The target was a Phage-Barnase-EndoU-ColicinE5/D-RelE like nuclease 2 domain-containing protein from Saganbacteria, possibly only one domain of it: MVKHYKTVFGEKIYLTDDNWRHVVERHPEVETYLSKIEEVLKLPDFVKLSRRDSSVHLYYKFYHEVYKGKYILVVVNNSKKYISTIFITDKIKLGETIWIKK

The starting binder was a 121-residue nanobody: QVQLQESGGGLEQPGGSLRLSCATSGVIGDINDMGWYRQAPGKQRELVATFDVADFIKYADFVEGRFTISRDNAKNTVYLQMNGLRPEDTAVYYCHAFIFPFSTGRFRDYWGQGTQVTVSS

Modelled complex:
Amino acid sequence: MVKHYKTVFGEKIYLTDDNWRHVVERHPEVETYLSKIEEVLKLPDFVKLSRRDSSVHLYYKFYHEVYKGKYILVVVNNSKKYISTIFITDKIKLGETIWIKK
Amino acid sequence: QVQLQESGGGLEQPGGSLRLSCATSGVIGDINDMGWYRQAPGKQRELVATFDVADFIKYADFVEGRFTISRDNAKNTVYLQMNGLRPEDTAVYYCHAFIFPFSTGRFRDYWGQGTQVTVSS
Repeated sequence: MVKHYKTVFGEKIYLTDDNWRHVVERHPEVETYLSKIEEVLKLPDFVKLSRRDSSVHLYYKFYHEVYKGKYILVVVNNSKKYISTIFITDKIKLGETIWIKK
Repeated sequence: QVQLQESGGGLEQPGGSLRLSCATSGVIGDINDMGWYRQAPGKQRELVATFDVADFIKYADFVEGRFTISRDNAKNTVYLQMNGLRPEDTAVYYCHAFIFPFSTGRFRDYWGQGTQVTVSS
């Protein structure tokens, strides 16, 4: 099965079951937050470009209920329109901010 | 179609160091992440360190700050600097890449052949 999401920019991004299983293998802590991905992509707090690869977009949204307050970060390959990985983090990467919630 | 070539394994004393390298050739798509796994005799393969497209790094707990993963994007090469080696680090170390090939629309795992690391007891 393939899930599709629409971003704050109006772009369609997808997540395959194979990639989701890979993400959970690497980051087991995200398994219960699959339902949050849609909100992070559509209503992020801010979106940054990766400093290393500007085709990679970093969507951040803060959640008070996630480990007593952390970001869910959805990493998107914007050139190929897929979710690369998902993290729970309190660290924000440096990089150009291309969108911010007002 | 995608080849991962590990090098740098060998025999070391406890407390010693090794640097593993993994070069990627024949890549026909986006590399999502690369990393290192290891497998000791009679054990399951386990993650050592991984490095994703956004430069987030994850280490297994047993690494305990002794190993460092890095990459050279110009050479499509990932490194594992191993310091403070212990006999329990003895294993075959495998390079791994998770790649989205242009032709298929599905992620695929690629594995190297492995390089032996042996730490004397």

The site spanned a helical stretch of the target bearing Asp18, Asn19, His22 and Arg26, strands bearing Leu73, Val75, Tyr82, Ser84 and Phe87, and loops bearing the basic Arg52, Lys80 and Lys93. All three of the nanobody's binding loops (CDRs) reached it, as did some framework residues. Numbering runs sequentially along each chain and follows no antibody scheme.

Structures and binding effects alike were computed, and nothing was measured experimentally. Each mutant carried one swap in the nanobody and was compared with the template, the best design up to that point.

## Mutant 1: D52N

The nanobody's Asp52, in CDR2, only grazed the target's Arg52, Thr85 and Phe87. With D52N, predicted affinity improved, and the mutant became the template.

Asn52 still only brushed Thr85 and Phe87, but neighboring Ala54 and Phe56 reached the target's Leu58 and Thr89. Binder Asp30 gained a salt bridge to Lys80, while Asn32 lost a hydrogen bond and Thr50 its packing on Arg26. Removing a poorly paired charge beside a nonpolar surface may have let CDR2 settle closer.

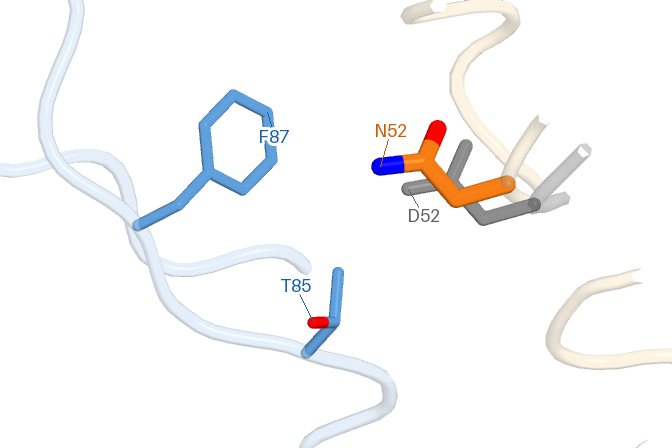
D52N beside target Thr85 and Phe87, with the old side chain gray, the new one orange and target residues blue. Here and below, any dashes link polar atoms that lie close in one sampled model; the text goes by what most predictions agree on, which may be fewer bonds.

## Mutant 2: F56G

Phe56, in CDR2, rested against the target's Leu73, Phe87, Thr89 and Lys93. The predicted effect of F56G on binding was strongly unfavorable.

The mutant could not be placed reliably on the target, so its contacts were unknown. Glycine removes the whole side chain and loosens the backbone, which probably cost the loop a hydrophobic anchor.

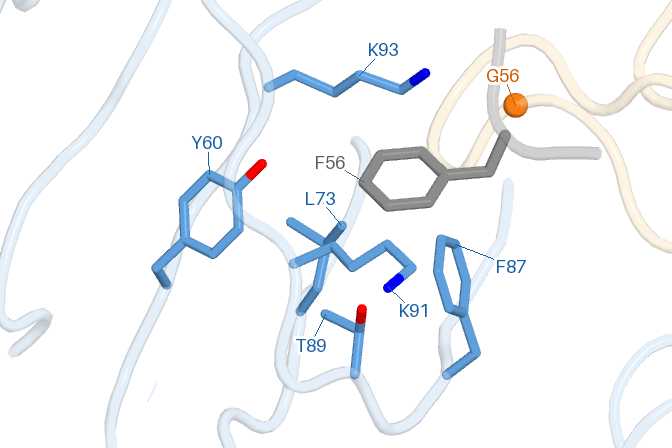
F56G laid onto the template's pose, with target Leu73, Phe87, Thr89 and Lys93.

## Mutant 3: F100L

Phe100, in CDR3, lay against the target's Tyr82. Upon F100L, the complex was predicted to form about as readily, and the template was kept.

Leu100 covered the same tyrosine. Elsewhere, binder Phe102 slipped off Lys80, while new contacts included a salt bridge from Asp109 to the target's Arg21. An aliphatic side chain apparently served as well as a ring here.

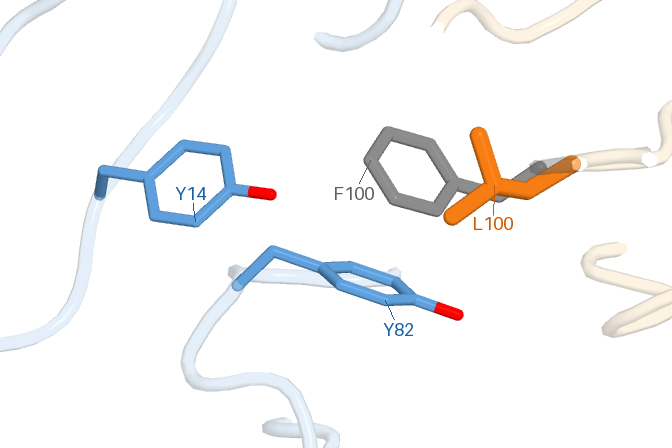
F100L with target Tyr14 and Tyr82.

## Mutant 4: D33E

Asp33, in CDR1, hydrogen-bonded to the target's His22 and formed a salt bridge with Arg26. D33E left predicted affinity essentially unchanged and was not adopted.

Glu33 preserved both interactions and also leaned on Arg26. The site seemed able to absorb an extra methylene while the carboxylate still reached its partners.

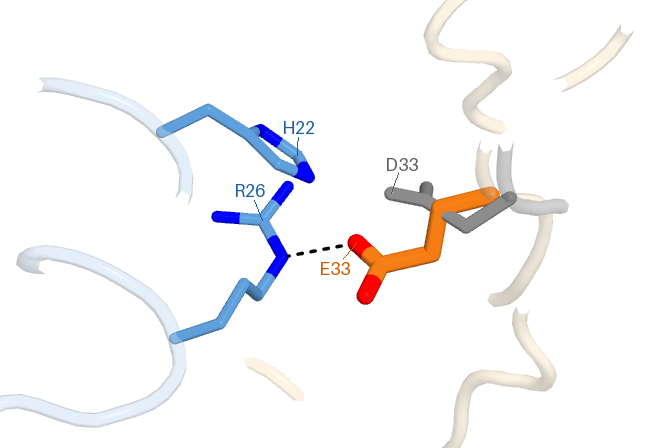
D33E with target His22 and Arg26.

## Mutant 5: F56R

F56R put a long, positively charged side chain where Phe56 had met the target's Leu73, Phe87, Thr89 and Lys93. Its computed effect on binding was unfavorable.

Arg56 kept Phe87, touched His27 and hydrogen-bonded to the backbone of Ile88, but left Leu73, Thr89 and Lys93. Binder Ala54 shifted from Leu58 to Phe87. The new polar contact probably could not repay the lost packing, and a cation may have been ill suited to a patch edged by lysines.

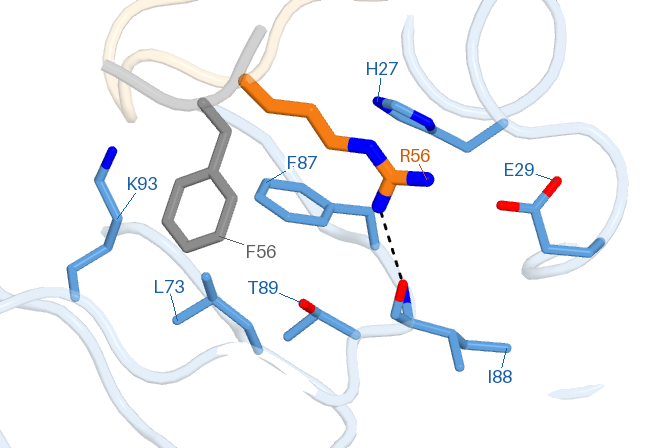
F56R with target His27, Leu73, Phe87, Ile88, Thr89 and Lys93.

## Mutant 6: D30F

Asp30, in CDR1, made hydrogen bonds to the target's Asn77 and Tyr82 and a salt bridge to Lys80. After D30F, the modelled complex formed less readily.

Phe30 lay against Asn77 with none of those polar links, although binder Asn32 regained a hydrogen bond to Ser84. A bulky nonpolar ring was probably a poor neighbor for groups that otherwise bond to water or to polar side chains.

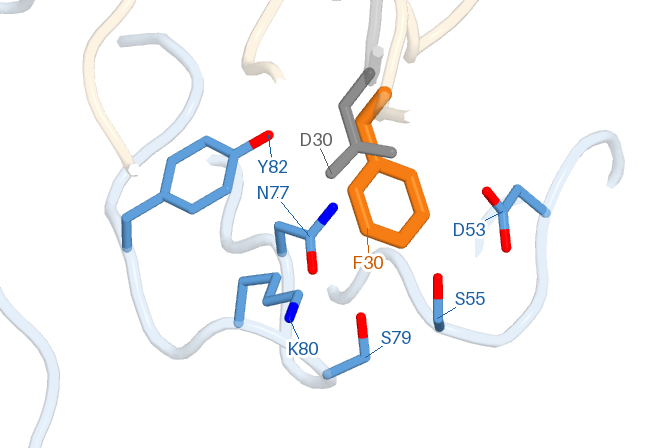
D30F with target Asn77, Lys80 and Tyr82.

## Mutant 7: D30I

D30I placed a branched aliphatic residue at the same position, where aspartate had engaged the target's Asn77, Lys80 and Tyr82. Predicted affinity worsened sharply.

Ile30 scarcely reached those residues, and binder Ala54 lost its contact with Leu58. Isoleucine brought nonpolar bulk to a polar spot without packing well, and its branching next to the backbone may also have strained the loop.

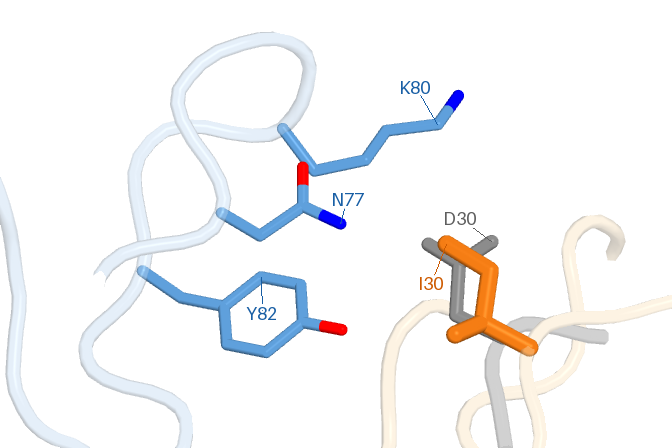
D30I with target Asn77, Lys80 and Tyr82.

## Mutant 8: R106K

Arg106, in CDR3, formed a salt bridge with the target's Asp18. The predicted effect of R106K on binding was negligible, and the template stood.

Lys106 kept the positive charge but made only glancing contact with Asp18. The close pairing apparently contributed little, as is common for salt bridges that compete with water.

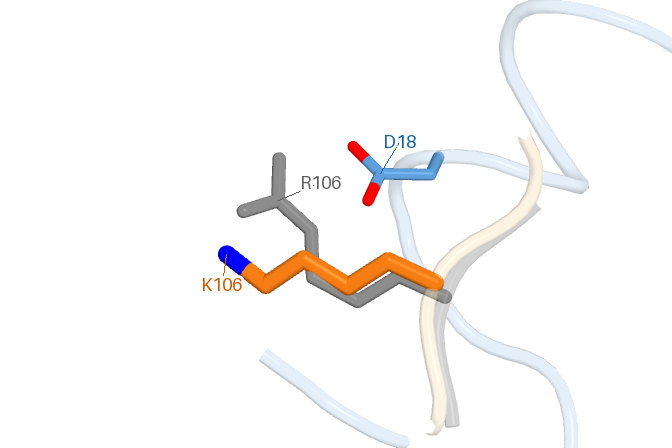
R106K with target Asp18.

## Mutant 9: N32D

Asn32, in CDR1, sat against the target's Ser84 and hydrogen-bonded to its backbone. Upon N32D, the complex was predicted to form far less readily.

Asp32 touched Tyr82 and bonded to the Ser84 side chain, but the backbone bond was gone. Binder Asp33 lost its hydrogen bond to His22, and Ala54 left Leu58. Since the two side chains are nearly identical in shape, the likely cause was a poorly compensated negative charge, placed right beside Asp33.

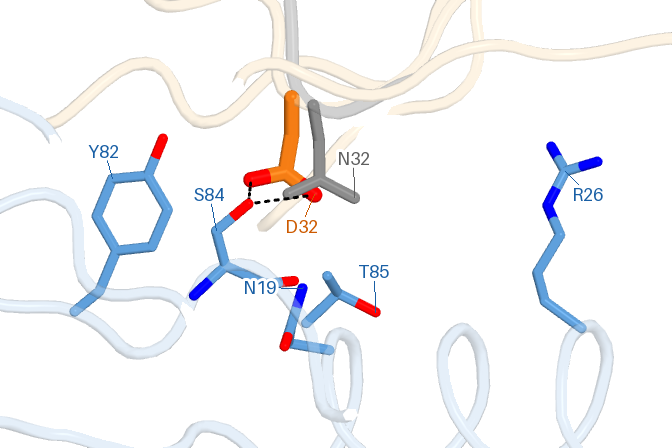
N32D with target Asn19, Arg26, Tyr82 and Ser84.

## Mutant 10: D30S

D30S shortened the side chain that had bonded to the target's Asn77, Tyr82 and Lys80. Predicted affinity held about level, and Asp30 stayed in the template.

Ser30 only skimmed Asn77 and Tyr82, so the aspartate's bonds appeared dispensable. The penalties for phenylalanine and isoleucine therefore probably came from the nonpolar bulk they added more than from the bonds they removed.

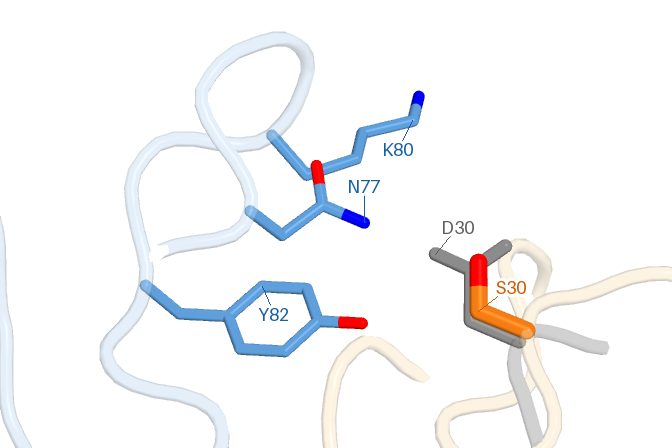
D30S with target Asn77, Lys80 and Tyr82.

## Mutant 11: K58Y

Lys58, in CDR2, donated a hydrogen bond to the backbone of the target's Arg26. The computed effect of K58Y on binding was unfavorable.

Tyr58 gave up that bond and rested on His27, while binder Ala54 lost the target's Leu58. Packing on the histidine alone seemed too little to offset those losses.

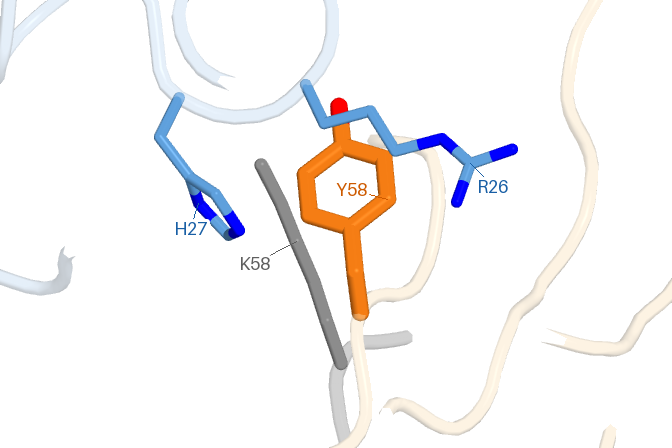
K58Y with target Arg26 and His27.

## Mutant 12: P101S

Pro101, in CDR3, had no lasting contact with the target. Upon P101S, the complex was predicted to form more readily, and this mutant, which also carried D52N, became the template.

Ser101 made no steady contact either. Binder Asp33 gained packing on His22, and Asp30 lost its salt bridge to Lys80. These shifts did not explain the gain, though freeing the backbone from proline's ring may have helped CDR3 adopt a better shape.

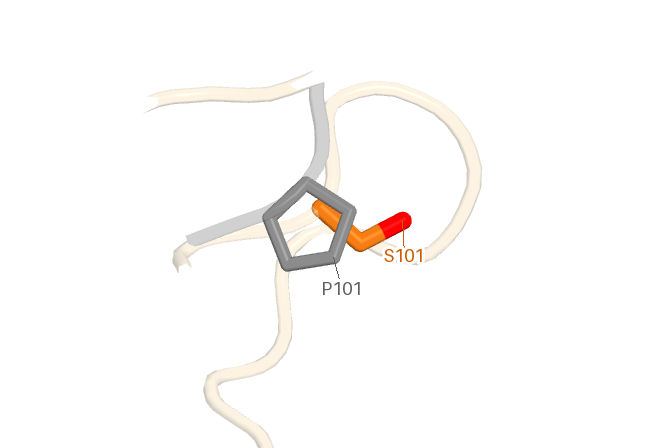
P101S, with no target residue close enough to be drawn.

## Mutant 13: F56L

F56L set a smaller hydrophobic residue where Phe56 had touched the target's Leu73, Phe87, Thr89 and Lys93. Modelled affinity worsened.

Leu56 retained only Phe87 and Lys93, and binder Ala54 came away from Leu58 and Val75. Hydrogen bonds gained by Asn32 and His96 did not make up the difference. Taken with the glycine and arginine mutants, this suggested that the patch needed both the breadth and the nonpolar character of the ring.

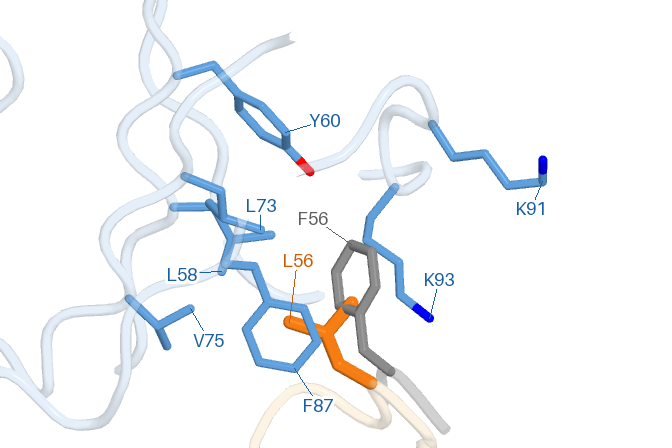
F56L with target Leu58, Leu73, Val75, Phe87 and Lys93.

## Mutant 14: N32L

N32L removed the amide through which Asn32 had bonded to the backbone of the target's Ser84. Its predicted effect on binding was roughly neutral, and it was not carried forward.

Leu32 nestled against Tyr82 and Ser84. Binder Phe107 reached Thr16 and Asp109 paired with Arg21, while Val53 left the target's Val56. Packing could apparently stand in for the hydrogen bond, supporting the inference that charge had been the difficulty with aspartate.

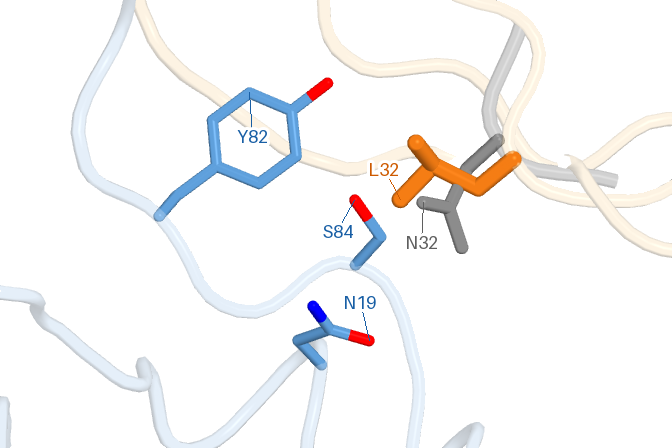
N32L with target Asn19, Tyr82 and Ser84.

## Mutant 15: K58W

K58W replaced the lysine bonded to the backbone of the target's Arg26 with the largest aromatic residue. With this swap, the modelled complex formed more readily, and the mutant became the template.

Trp58 lay across both His27 and Phe87, while binder Asn32 and His96 recovered hydrogen bonds to Ser84 and Arg26. Tyrosine, tried on an earlier template, had packed only on His27. The larger indole probably repaid the lost backbone bond by also reaching Phe87, extending the nonpolar contact around Phe56.

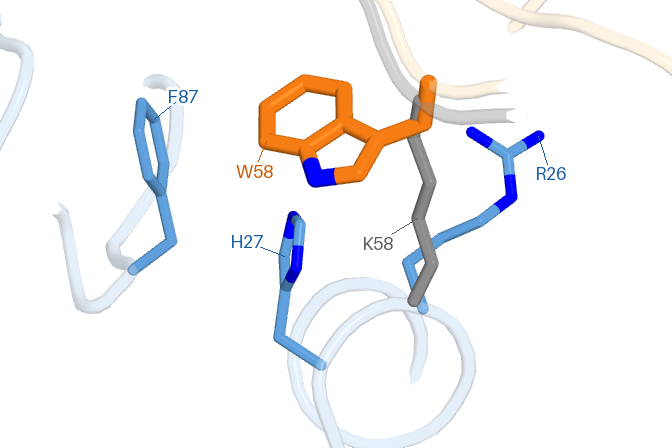
K58W with target Arg26, His27 and Phe87.

## Mutant 16: F98Y

Phe98, in CDR3, pressed against the target's Asn19 and His22. With F98Y, predicted affinity declined.

Tyr98 kept His22 but lost Asn19, and its hydroxyl found no hydrogen-bond partner on the target. The fit may have been too snug for the extra oxygen.

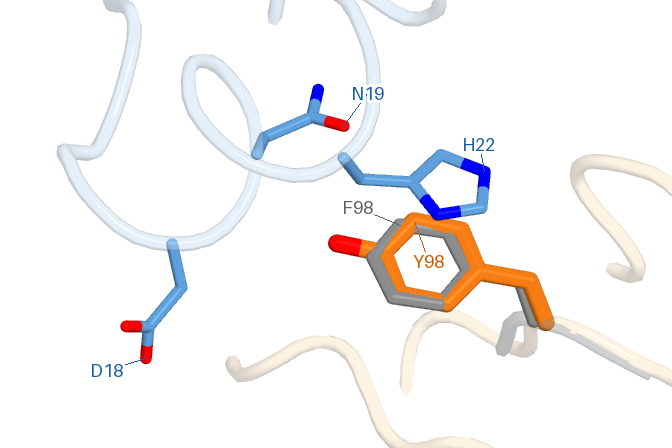
F98Y with target Asp18, Asn19 and His22.

## Mutant 17: D55S

Asp55, in CDR2, lay against the target's Arg52 in a salt bridge, and its backbone bonded to Lys93. The predicted effect of D55S on binding was unfavorable.

Ser55 kept the backbone bond and hydrogen-bonded to Arg52, but the ion pair and packing disappeared, as did a bond from binder Asn32 to Ser84. Charge probably mattered here, perhaps because the nanobody's own Arg71 also lay close to the target's Arg52 and the aspartate eased their repulsion.

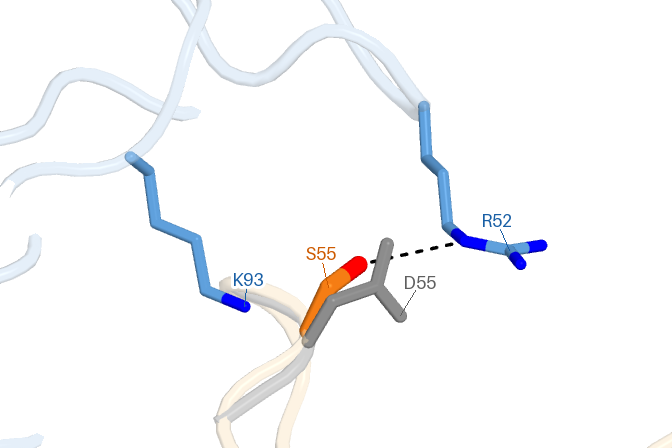
D55S with target Arg52 and Lys93.

## Mutant 18: F107L

Phe107, in CDR3, touched the target's Asp18, Asn19 and Tyr82. Upon F107L, the complex was predicted to form much less readily.

Leu107 held only Asn19. Binder Phe98 lost its own contact with that residue, and Asn32 lost a bond to Ser84. The ring seemed to span helix and strand while bracing its neighbors, a role that leucine was probably too small to fill.

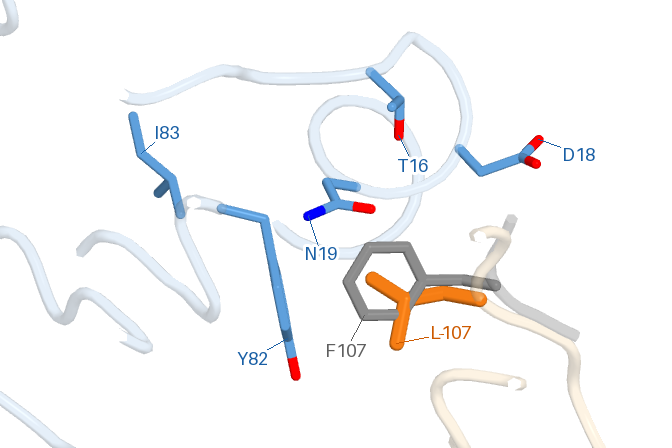
F107L with target Asp18, Asn19 and Tyr82.

## The final design

The best design was mutant 15, which combined D52N, P101S and K58W. It was predicted to bind far better than the starting nanobody, with a confidently modelled interface.

Its sequence was: QVQLQESGGGLEQPGGSLRLSCATSGVIGDINDMGWYRQAPGKQRELVATFNVADFIWYADFVEGRFTISRDNAKNTVYLQMNGLRPEDTAVYYCHAFIFSFSTGRFRDYWGQGTQVTVSS

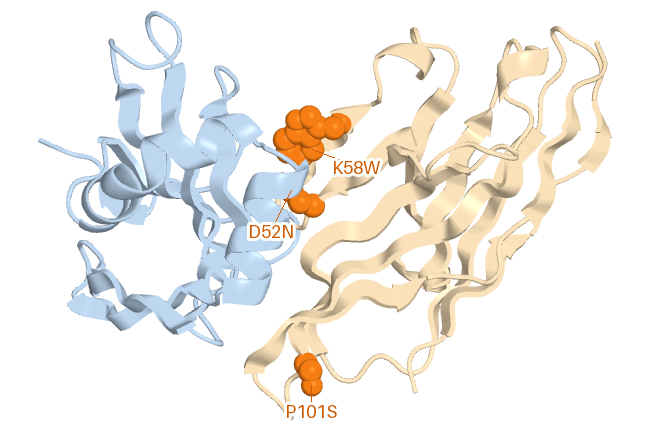
The whole final complex, with the target pale blue, the binder pale orange and the side chains that differ from the start as orange spheres.

## What the target favored

The predictions favored an interface carried by well-fitted aromatic side chains. On the binder, these were Phe56 on the target's Leu73 and Phe87 patch, Trp58 across His27 and Phe87, Phe98 against Asn19 and His22, and Phe107 between Asn19 and Tyr82. Leucine at 56 or 107, glycine or arginine at 56, and tyrosine at 58 or 98 were all disfavored.

Charge suited particular places. The predictions favored aspartate at binder position 55, facing the target's Arg52, and accepted either acid at 33, facing His22 and Arg26. They preferred neutral residues at 32, where asparagine or leucine served, and at 52, where asparagine outdid aspartate. Position 30 suited a small polar residue, with bulky hydrophobic ones best avoided.

Within CDR3, position 100 tolerated leucine and position 106 tolerated lysine. At 101, the predictions favored serine over proline, although neither held a steady contact with the target.